The binder, an antibody Fv, covered a patch of strands and loops on Gar1, an H/ACA RNA-protein complex protein from Nitrososphaerota. The surface mixed nonpolar and aromatic side chains with charged ones.

Gar1 sequence: MSKLKRGPVFLGILLHNVGNEAVLKGKAVPRLGVKAYDEELNDVGYVTNIFGPVNSHFVAIKLTTDKKYPQGSKFYIME

Starting Fv: VH: EVQLVESGGGLVQPGGSLRLSCAASEITFGEYALRWVRQAPGKGLEWVSDIDTDGDTEYADSVKGRFSISRDNSKNTMYLQMSDLRAEDTAVYYCARSARVAPSIMFVWGQGTTVTVSS VL: DIQMTQSPASLSASVGDRVTISCQASQDIDKRLNWYQHKPGRAPKLLIFDTSLLQTGVPSRFSGSGSGTHFTLTISSLQPEDIATYYCLQSYDYPLTFGGGTKVEIK

A model of the two together, with the target as the first chain:
């Protein structure tokens, strides 16, 4: 119940996978290693990389779940 | 897609008891916070009770001491035991689930089950 | 307890109109405000969580904004399928409390 103070932050939208990493068109700029969550806020992995131009960055997530995500899927972090 | 199905509603006299159930297919309830929300005739939505993944519970003041939420993760089912029922408990009762990390965001709701408390 | 005052209680608008529904909290709830759509005979449906985050499958004509004590849900171009009652829910502290609802109709 103390978790009522945490809130989701939109991380980005899935563009494609590279192996077991999901590559997102980024919205938020996360810290490396933070947990990533799917559209129902299930734990799906963690952020491994942030790259690309300052005004149009990409985020890589290492997926630690077996669930498959289609292109356009939304991902979140908690802050 | 996950569906939540409530059951156990019906007609009961004031002072009576009733147990509602909420079951799901295609998910493991143990990973989710679960709750009951109700809507009395002509009224809005009212939160009733939560149970988190650790079994900790919260209740609206209007039902404390009369209602008891529980879960049986092995049966993928949540319950609401209602006792000392009153006319104001008449409502459609919905179950809902949320993620562990965001227990107050109700991502999936059931269709509801109707409880009528009447003489 | 945190009281949520929702306005208007009902509205009637034409297809294509911009519709704005407001929700006022009795205290600062940060951004912990969710919006639900409830159509007659159906389960309630999450539209927007944490003030402005659009749930998957919800049309982009829905948007949310606000912070602190004042929040809005906007439908940029009302459609016939948007006939429903809309509820805000604060998720800042127990007891969880809904607004009184806004019934939206097409005139």

All structures and outcomes were computed, and none was checked by experiment. Heavy chain (HC) and light chain (LC) residues were numbered sequentially along each chain, and other residues belonged to Gar1. Each candidate was compared with the reference, the best design so far.

The first candidate combined HC Met106→Ile, LC Asp30→Asn and LC Gln55→Leu. Of the original residues, only LC Gln55 reached Gar1, grazing Glu39. The set was predicted to be strongly deleterious. No reliable pose emerged, and the sparse original contacts did not explain why.

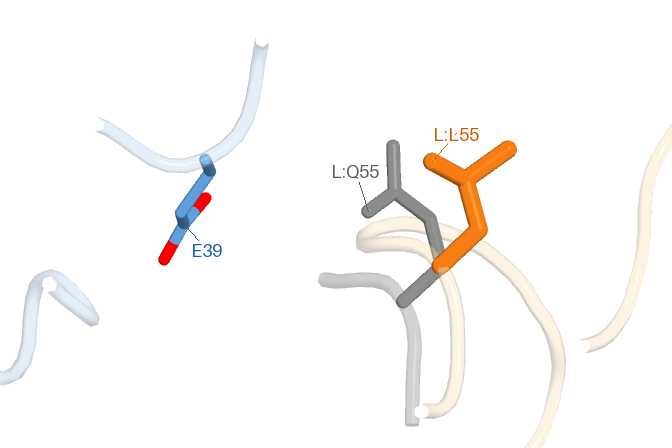
LC Gln55→Leu beside Gar1 Glu39, with the old side chain gray, the new one orange and the target blue. Dashes in these pictures mark polar contacts in a single prediction; the discussion ignores those that don't recur across predictions.

HC Arg97→Tyr, Arg100→Asn, Val101→Asp and Pro103→Ile came next, all in CDR-H3. HC Arg97 had formed a salt bridge with Glu40, HC Val101 had rested on Tyr37 and Met78, and the other two had touched Lys3. The predicted effect was deleterious. The pose was uncertain, but losing an ion pair and putting charge on a nonpolar patch were plausible costs.

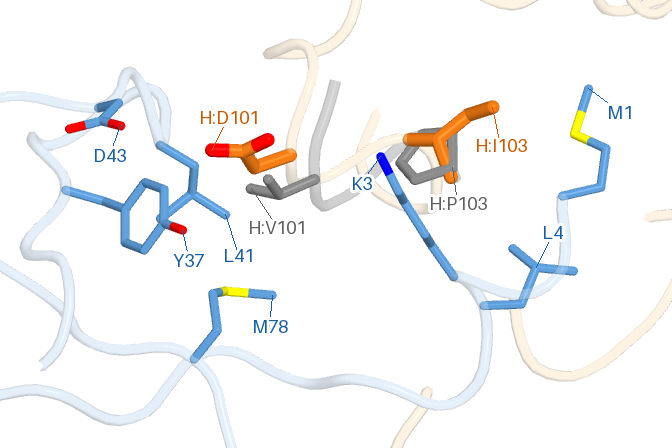
HC Val101→Asp and Pro103→Ile, overlaid on the reference pose near Gar1 Lys3, Tyr37 and Met78.

LC Arg32→Asn altered a CDR-L1 residue that hydrogen-bonded to the backbone of Leu4 and Lys5. Alone, it was predicted to be strongly deleterious, leaving no dependable pose. Asparagine probably lacked the reach to preserve those bonds.

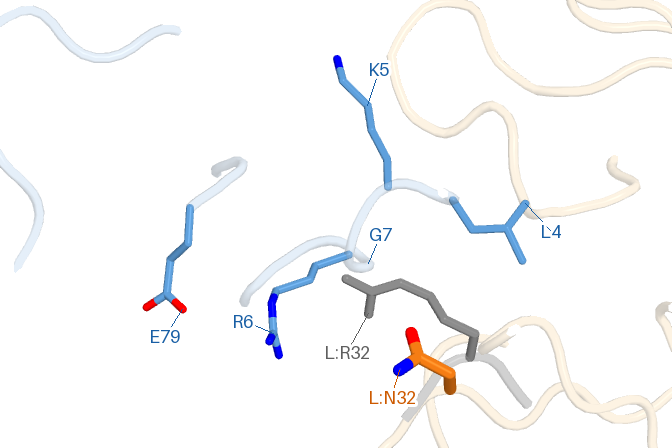
LC Arg32→Asn near Gar1 Leu4 and Lys5.

Another candidate paired LC Arg32→Leu with HC Asp52→Met and Ala99→Lys. HC Ala99 had lain against Leu41, whereas HC Asp52 had no lasting partner. A strongly deleterious result was predicted, again without a settled pose. Leucine's side chain could not donate hydrogen bonds, and lysine may have crowded Leu41.

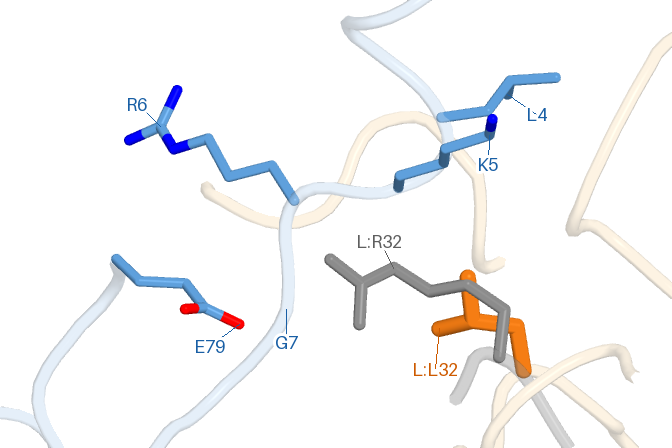
LC Arg32→Leu beside Gar1 Leu4 to Gly7.

LC Arg32→His was tried with HC Glu58→Gln, Val101→Thr and Ala102→Ser. These HC positions had touched Met1, the Tyr37–Met78 patch and, lightly, Leu41, respectively. The combination was predicted to be strongly deleterious and could not be placed reliably. Losing the long arginine may again have mattered, as may the added polarity in CDR-H3.

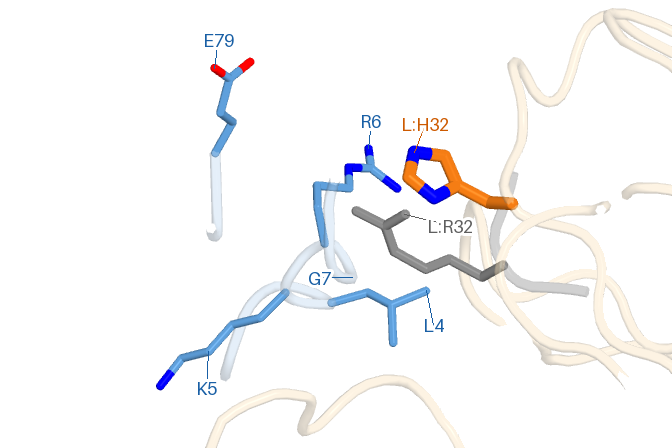
LC Arg32→His near Gar1 Leu4 and Lys5.

LC Leu53→Ile, Leu54→Ser, Tyr92→Trp and Asp93→Pro followed. LC Leu53 had covered Pro8 and Tyr76, the LC Leu54 backbone had bonded to Lys74, and the CDR-L3 pair had met Lys5 and brushed Leu4. The prediction was strongly deleterious, with the pose unresolved. Altered branching or proline's rigidity might have disturbed either loop.

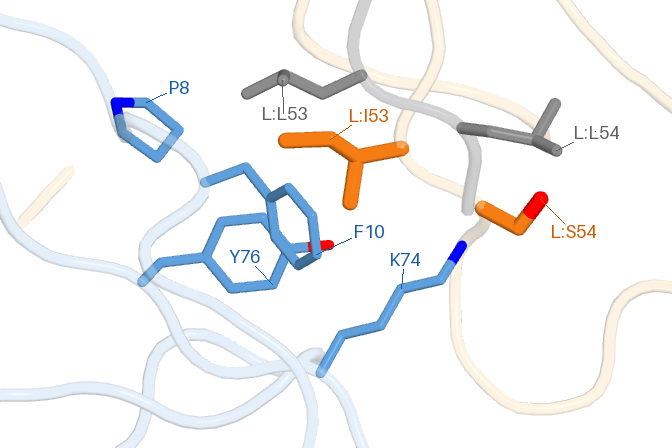
LC Leu53→Ile and Leu54→Ser near Gar1 Pro8, Lys74 and Tyr76.

HC Val101→Thr and LC Gln55→Leu returned alongside HC Phe107→Pro and LC Tyr94→Arg. HC Phe107 had leaned on Glu40 and Leu41, and LC Tyr94 on Met1 and Leu4. This too was predicted to be strongly deleterious. No pose was trustworthy, though removing two contacting rings offered a possible explanation.

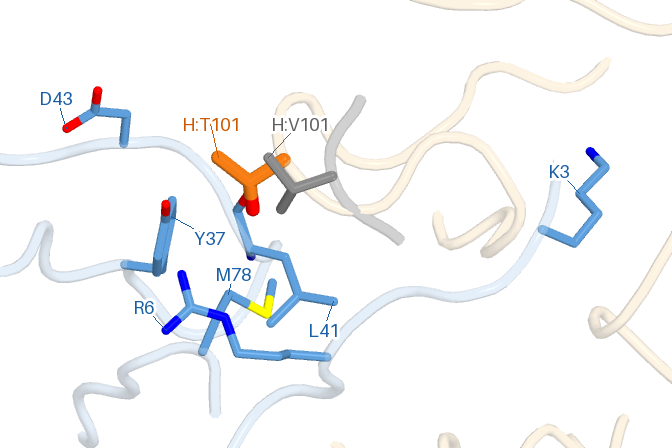
HC Val101→Thr near Gar1 Tyr37, Leu41 and Met78.

The next candidate carried HC Glu31→Lys, Arg100→Gly and Ala102→Met. The glutamate had no steady partner, the arginine skimmed Lys3, and the alanine just reached Leu41. Together they were predicted to be beneficial, and this became the reference. HC Met102 lay against Leu4, Pro8, Leu41 and Met78, while HC Gly100 and Val101 formed backbone-to-backbone hydrogen bonds with Glu40 and Leu41. Glycine may have let the loop settle as methionine filled a nonpolar space, outweighing lost contacts such as the bond from LC Arg32 to Lys5.

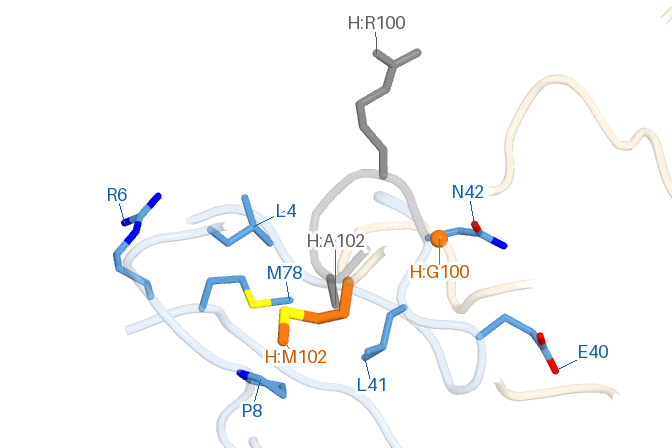
HC Ala102→Met and Arg100→Gly among Gar1 Pro8, Glu40, Leu41 and Met78.

LC Gln55→Leu was then tested alone, at the CDR-L2 position grazing Glu39. It was predicted to be beneficial and was carried forward. Leucine nestled against Glu39, probably along its aliphatic stem. HC Phe107 shifted its contact from Leu41 to Glu39, and HC Tyr32 gained packing and a hydrogen bond with Asn42. The earlier setbacks involving this replacement likely reflected its companions or the different background.

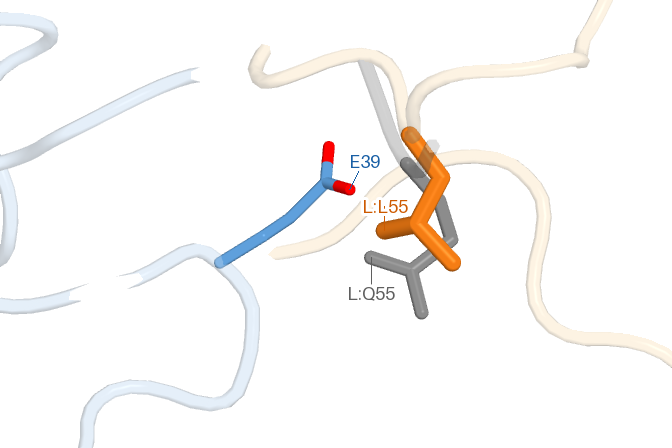
LC Gln55→Leu next to Gar1 Glu39.

LC Phe49→Trp enlarged a framework residue seated on Pro8, Leu41 and Tyr76. The predicted effect was strongly deleterious. Tryptophan kept all three partners, but HC Tyr32 lost Asn42, suggesting that the larger ring shifted the fit across the interface.

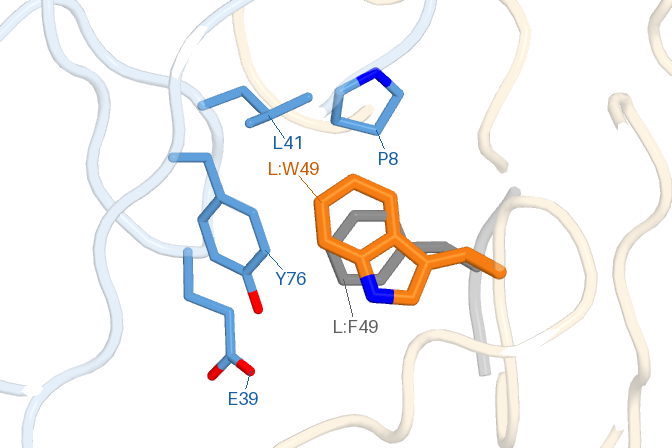
LC Phe49→Trp among Gar1 Pro8, Leu41 and Tyr76.

HC Thr28→Asn and Glu58→Asp, with LC Ser52→Asp and Tyr94→Met, changed positions that by then had no persistent target contact. The group was predicted to be beneficial and became the reference. The new residues made no steady contacts either, leaving the gain unexplained.

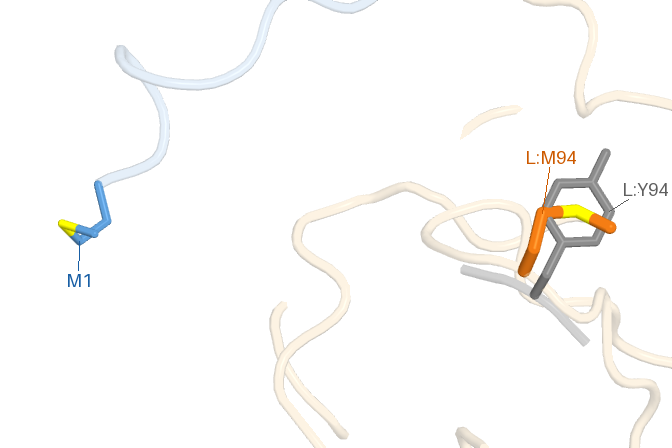
LC Tyr94→Met near Gar1 Met1.

HC Lys31→Asp, Ala33→Gly and Met102→Ala were combined with LC Ser91→Gly. Only the methionine had engaged Gar1, at Pro8, Leu41 and Met78. The candidate was predicted to be deleterious. Alanine merely brushed Leu41, and both CDR-H3 backbone bonds disappeared despite new contacts elsewhere. Because HC Gly100 remained, methionine may have helped hold the loop in place.

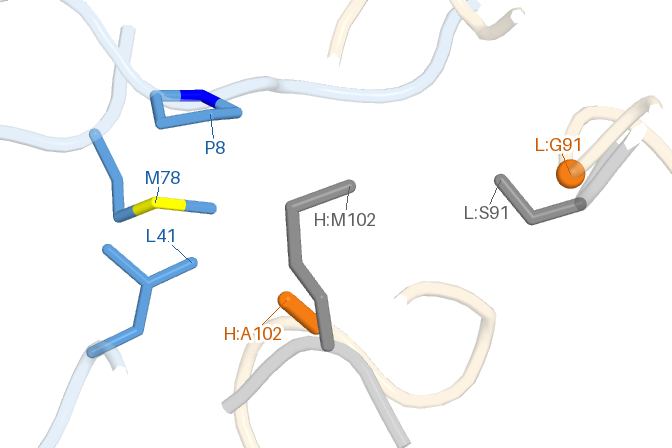
HC Met102→Ala and LC Ser91→Gly, with Gar1 Pro8, Leu41 and Met78.

HC Val101→Asn, Phe107→His and Val108→Ser came with LC Arg32→Tyr. HC Val101 had contacted Tyr37, Leu41 and Met78, and HC Phe107 had covered Glu39 and Glu40. HC Val108 lightly touched Glu40, as LC Arg32 did Lys5 to Pro8. The outcome was predicted to be strongly deleterious, with no credible pose. Polar residues probably suited those packing sites poorly.

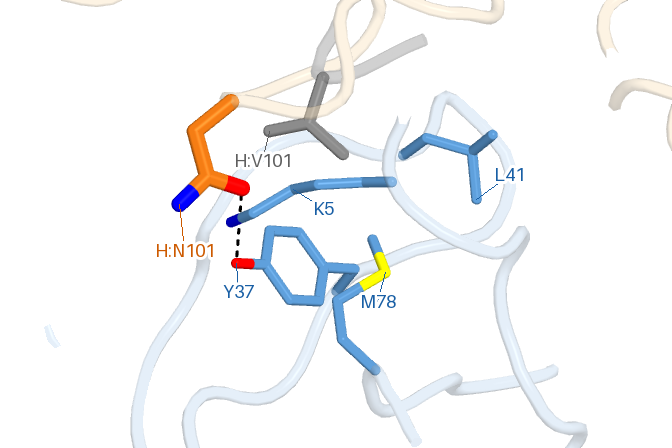
HC Val101→Asn beside Gar1 Tyr37, Leu41 and Met78.

HC Lys31→Gln and Arg97→Ser were joined by LC Thr56→His and Tyr92→Gln. HC Arg97 had paired with Glu40, and LC Thr56 had bonded to Glu39 through both backbone and side chain. The other two made little or no contact. Prediction rated the set strongly deleterious and gave no firm pose, plausibly because both glutamates lost their partners.

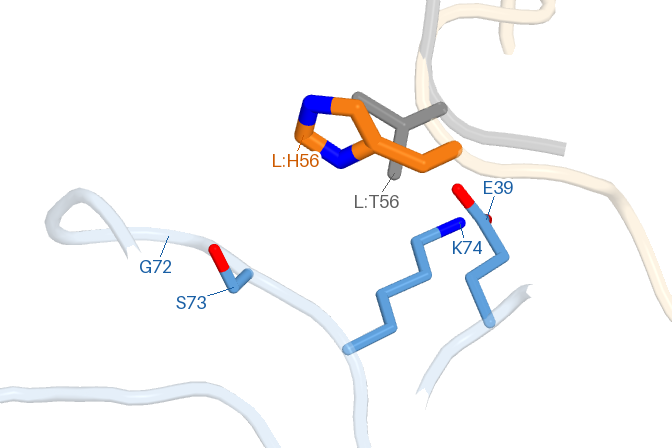
LC Thr56→His, overlaid on the reference pose near Gar1 Glu39 and Lys74.

HC Tyr32→Thr shortened the CDR-H1 residue that rested on Asn42 and hydrogen-bonded to it. This was predicted to be strongly deleterious. Threonine made no steady contact, its hydroxyl presumably falling short without the ring.

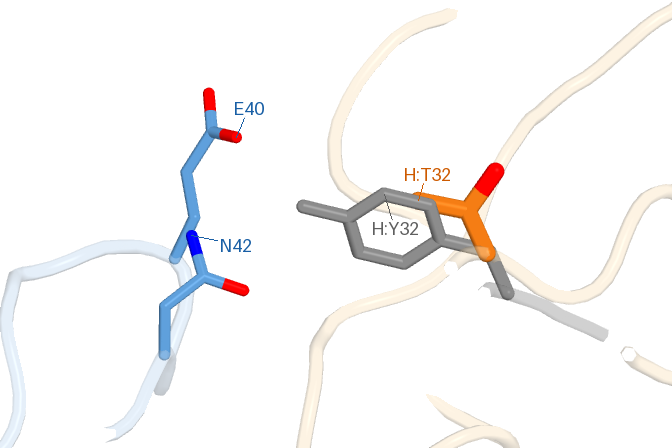
HC Tyr32→Thr near Gar1 Glu40 and Asn42.

The best design therefore carried HC Thr28→Asn, Glu31→Lys, Glu58→Asp, Arg100→Gly and Ala102→Met, with LC Ser52→Asp, Gln55→Leu and Tyr94→Met. It was predicted to be far better than the start, with a confidently modelled interface.

Final Fv: VH: EVQLVESGGGLVQPGGSLRLSCAASEINFGKYALRWVRQAPGKGLEWVSDIDTDGDTDYADSVKGRFSISRDNSKNTMYLQMSDLRAEDTAVYYCARSAGVMPSIMFVWGQGTTVTVSS VL: DIQMTQSPASLSASVGDRVTISCQASQDIDKRLNWYQHKPGRAPKLLIFDTDLLLTGVPSRFSGSGSGTHFTLTISSLQPEDIATYYCLQSYDMPLTFGGGTKVEIK

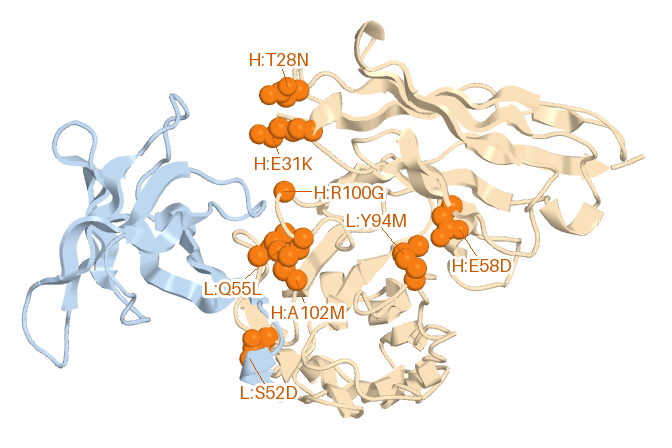
The final complex, with Gar1 pale blue, the Fv pale orange and side chains differing from the start as orange spheres.

The predictions favored nonpolar cover for Gar1 Pro8, Tyr37, Leu41, Tyr76 and Met78, supplied by HC Ala99, Val101 and Met102 and LC Phe49 and Leu53. Along the Glu39–Asn42 loop, they favored packing from LC Leu55 and HC Phe107, hydrogen bonds from LC Thr56 and HC Tyr32, a salt bridge from HC Arg97, and backbone pairing by HC Gly100 and Val101. Single replacements argued against enlarging LC Phe49, shortening HC Tyr32 or, in the starting design, shortening LC Arg32. Grouped replacements argued, less decisively, against polar residues at HC 101, a small one at HC 102, and removing the positive charge facing Gar1 Glu40.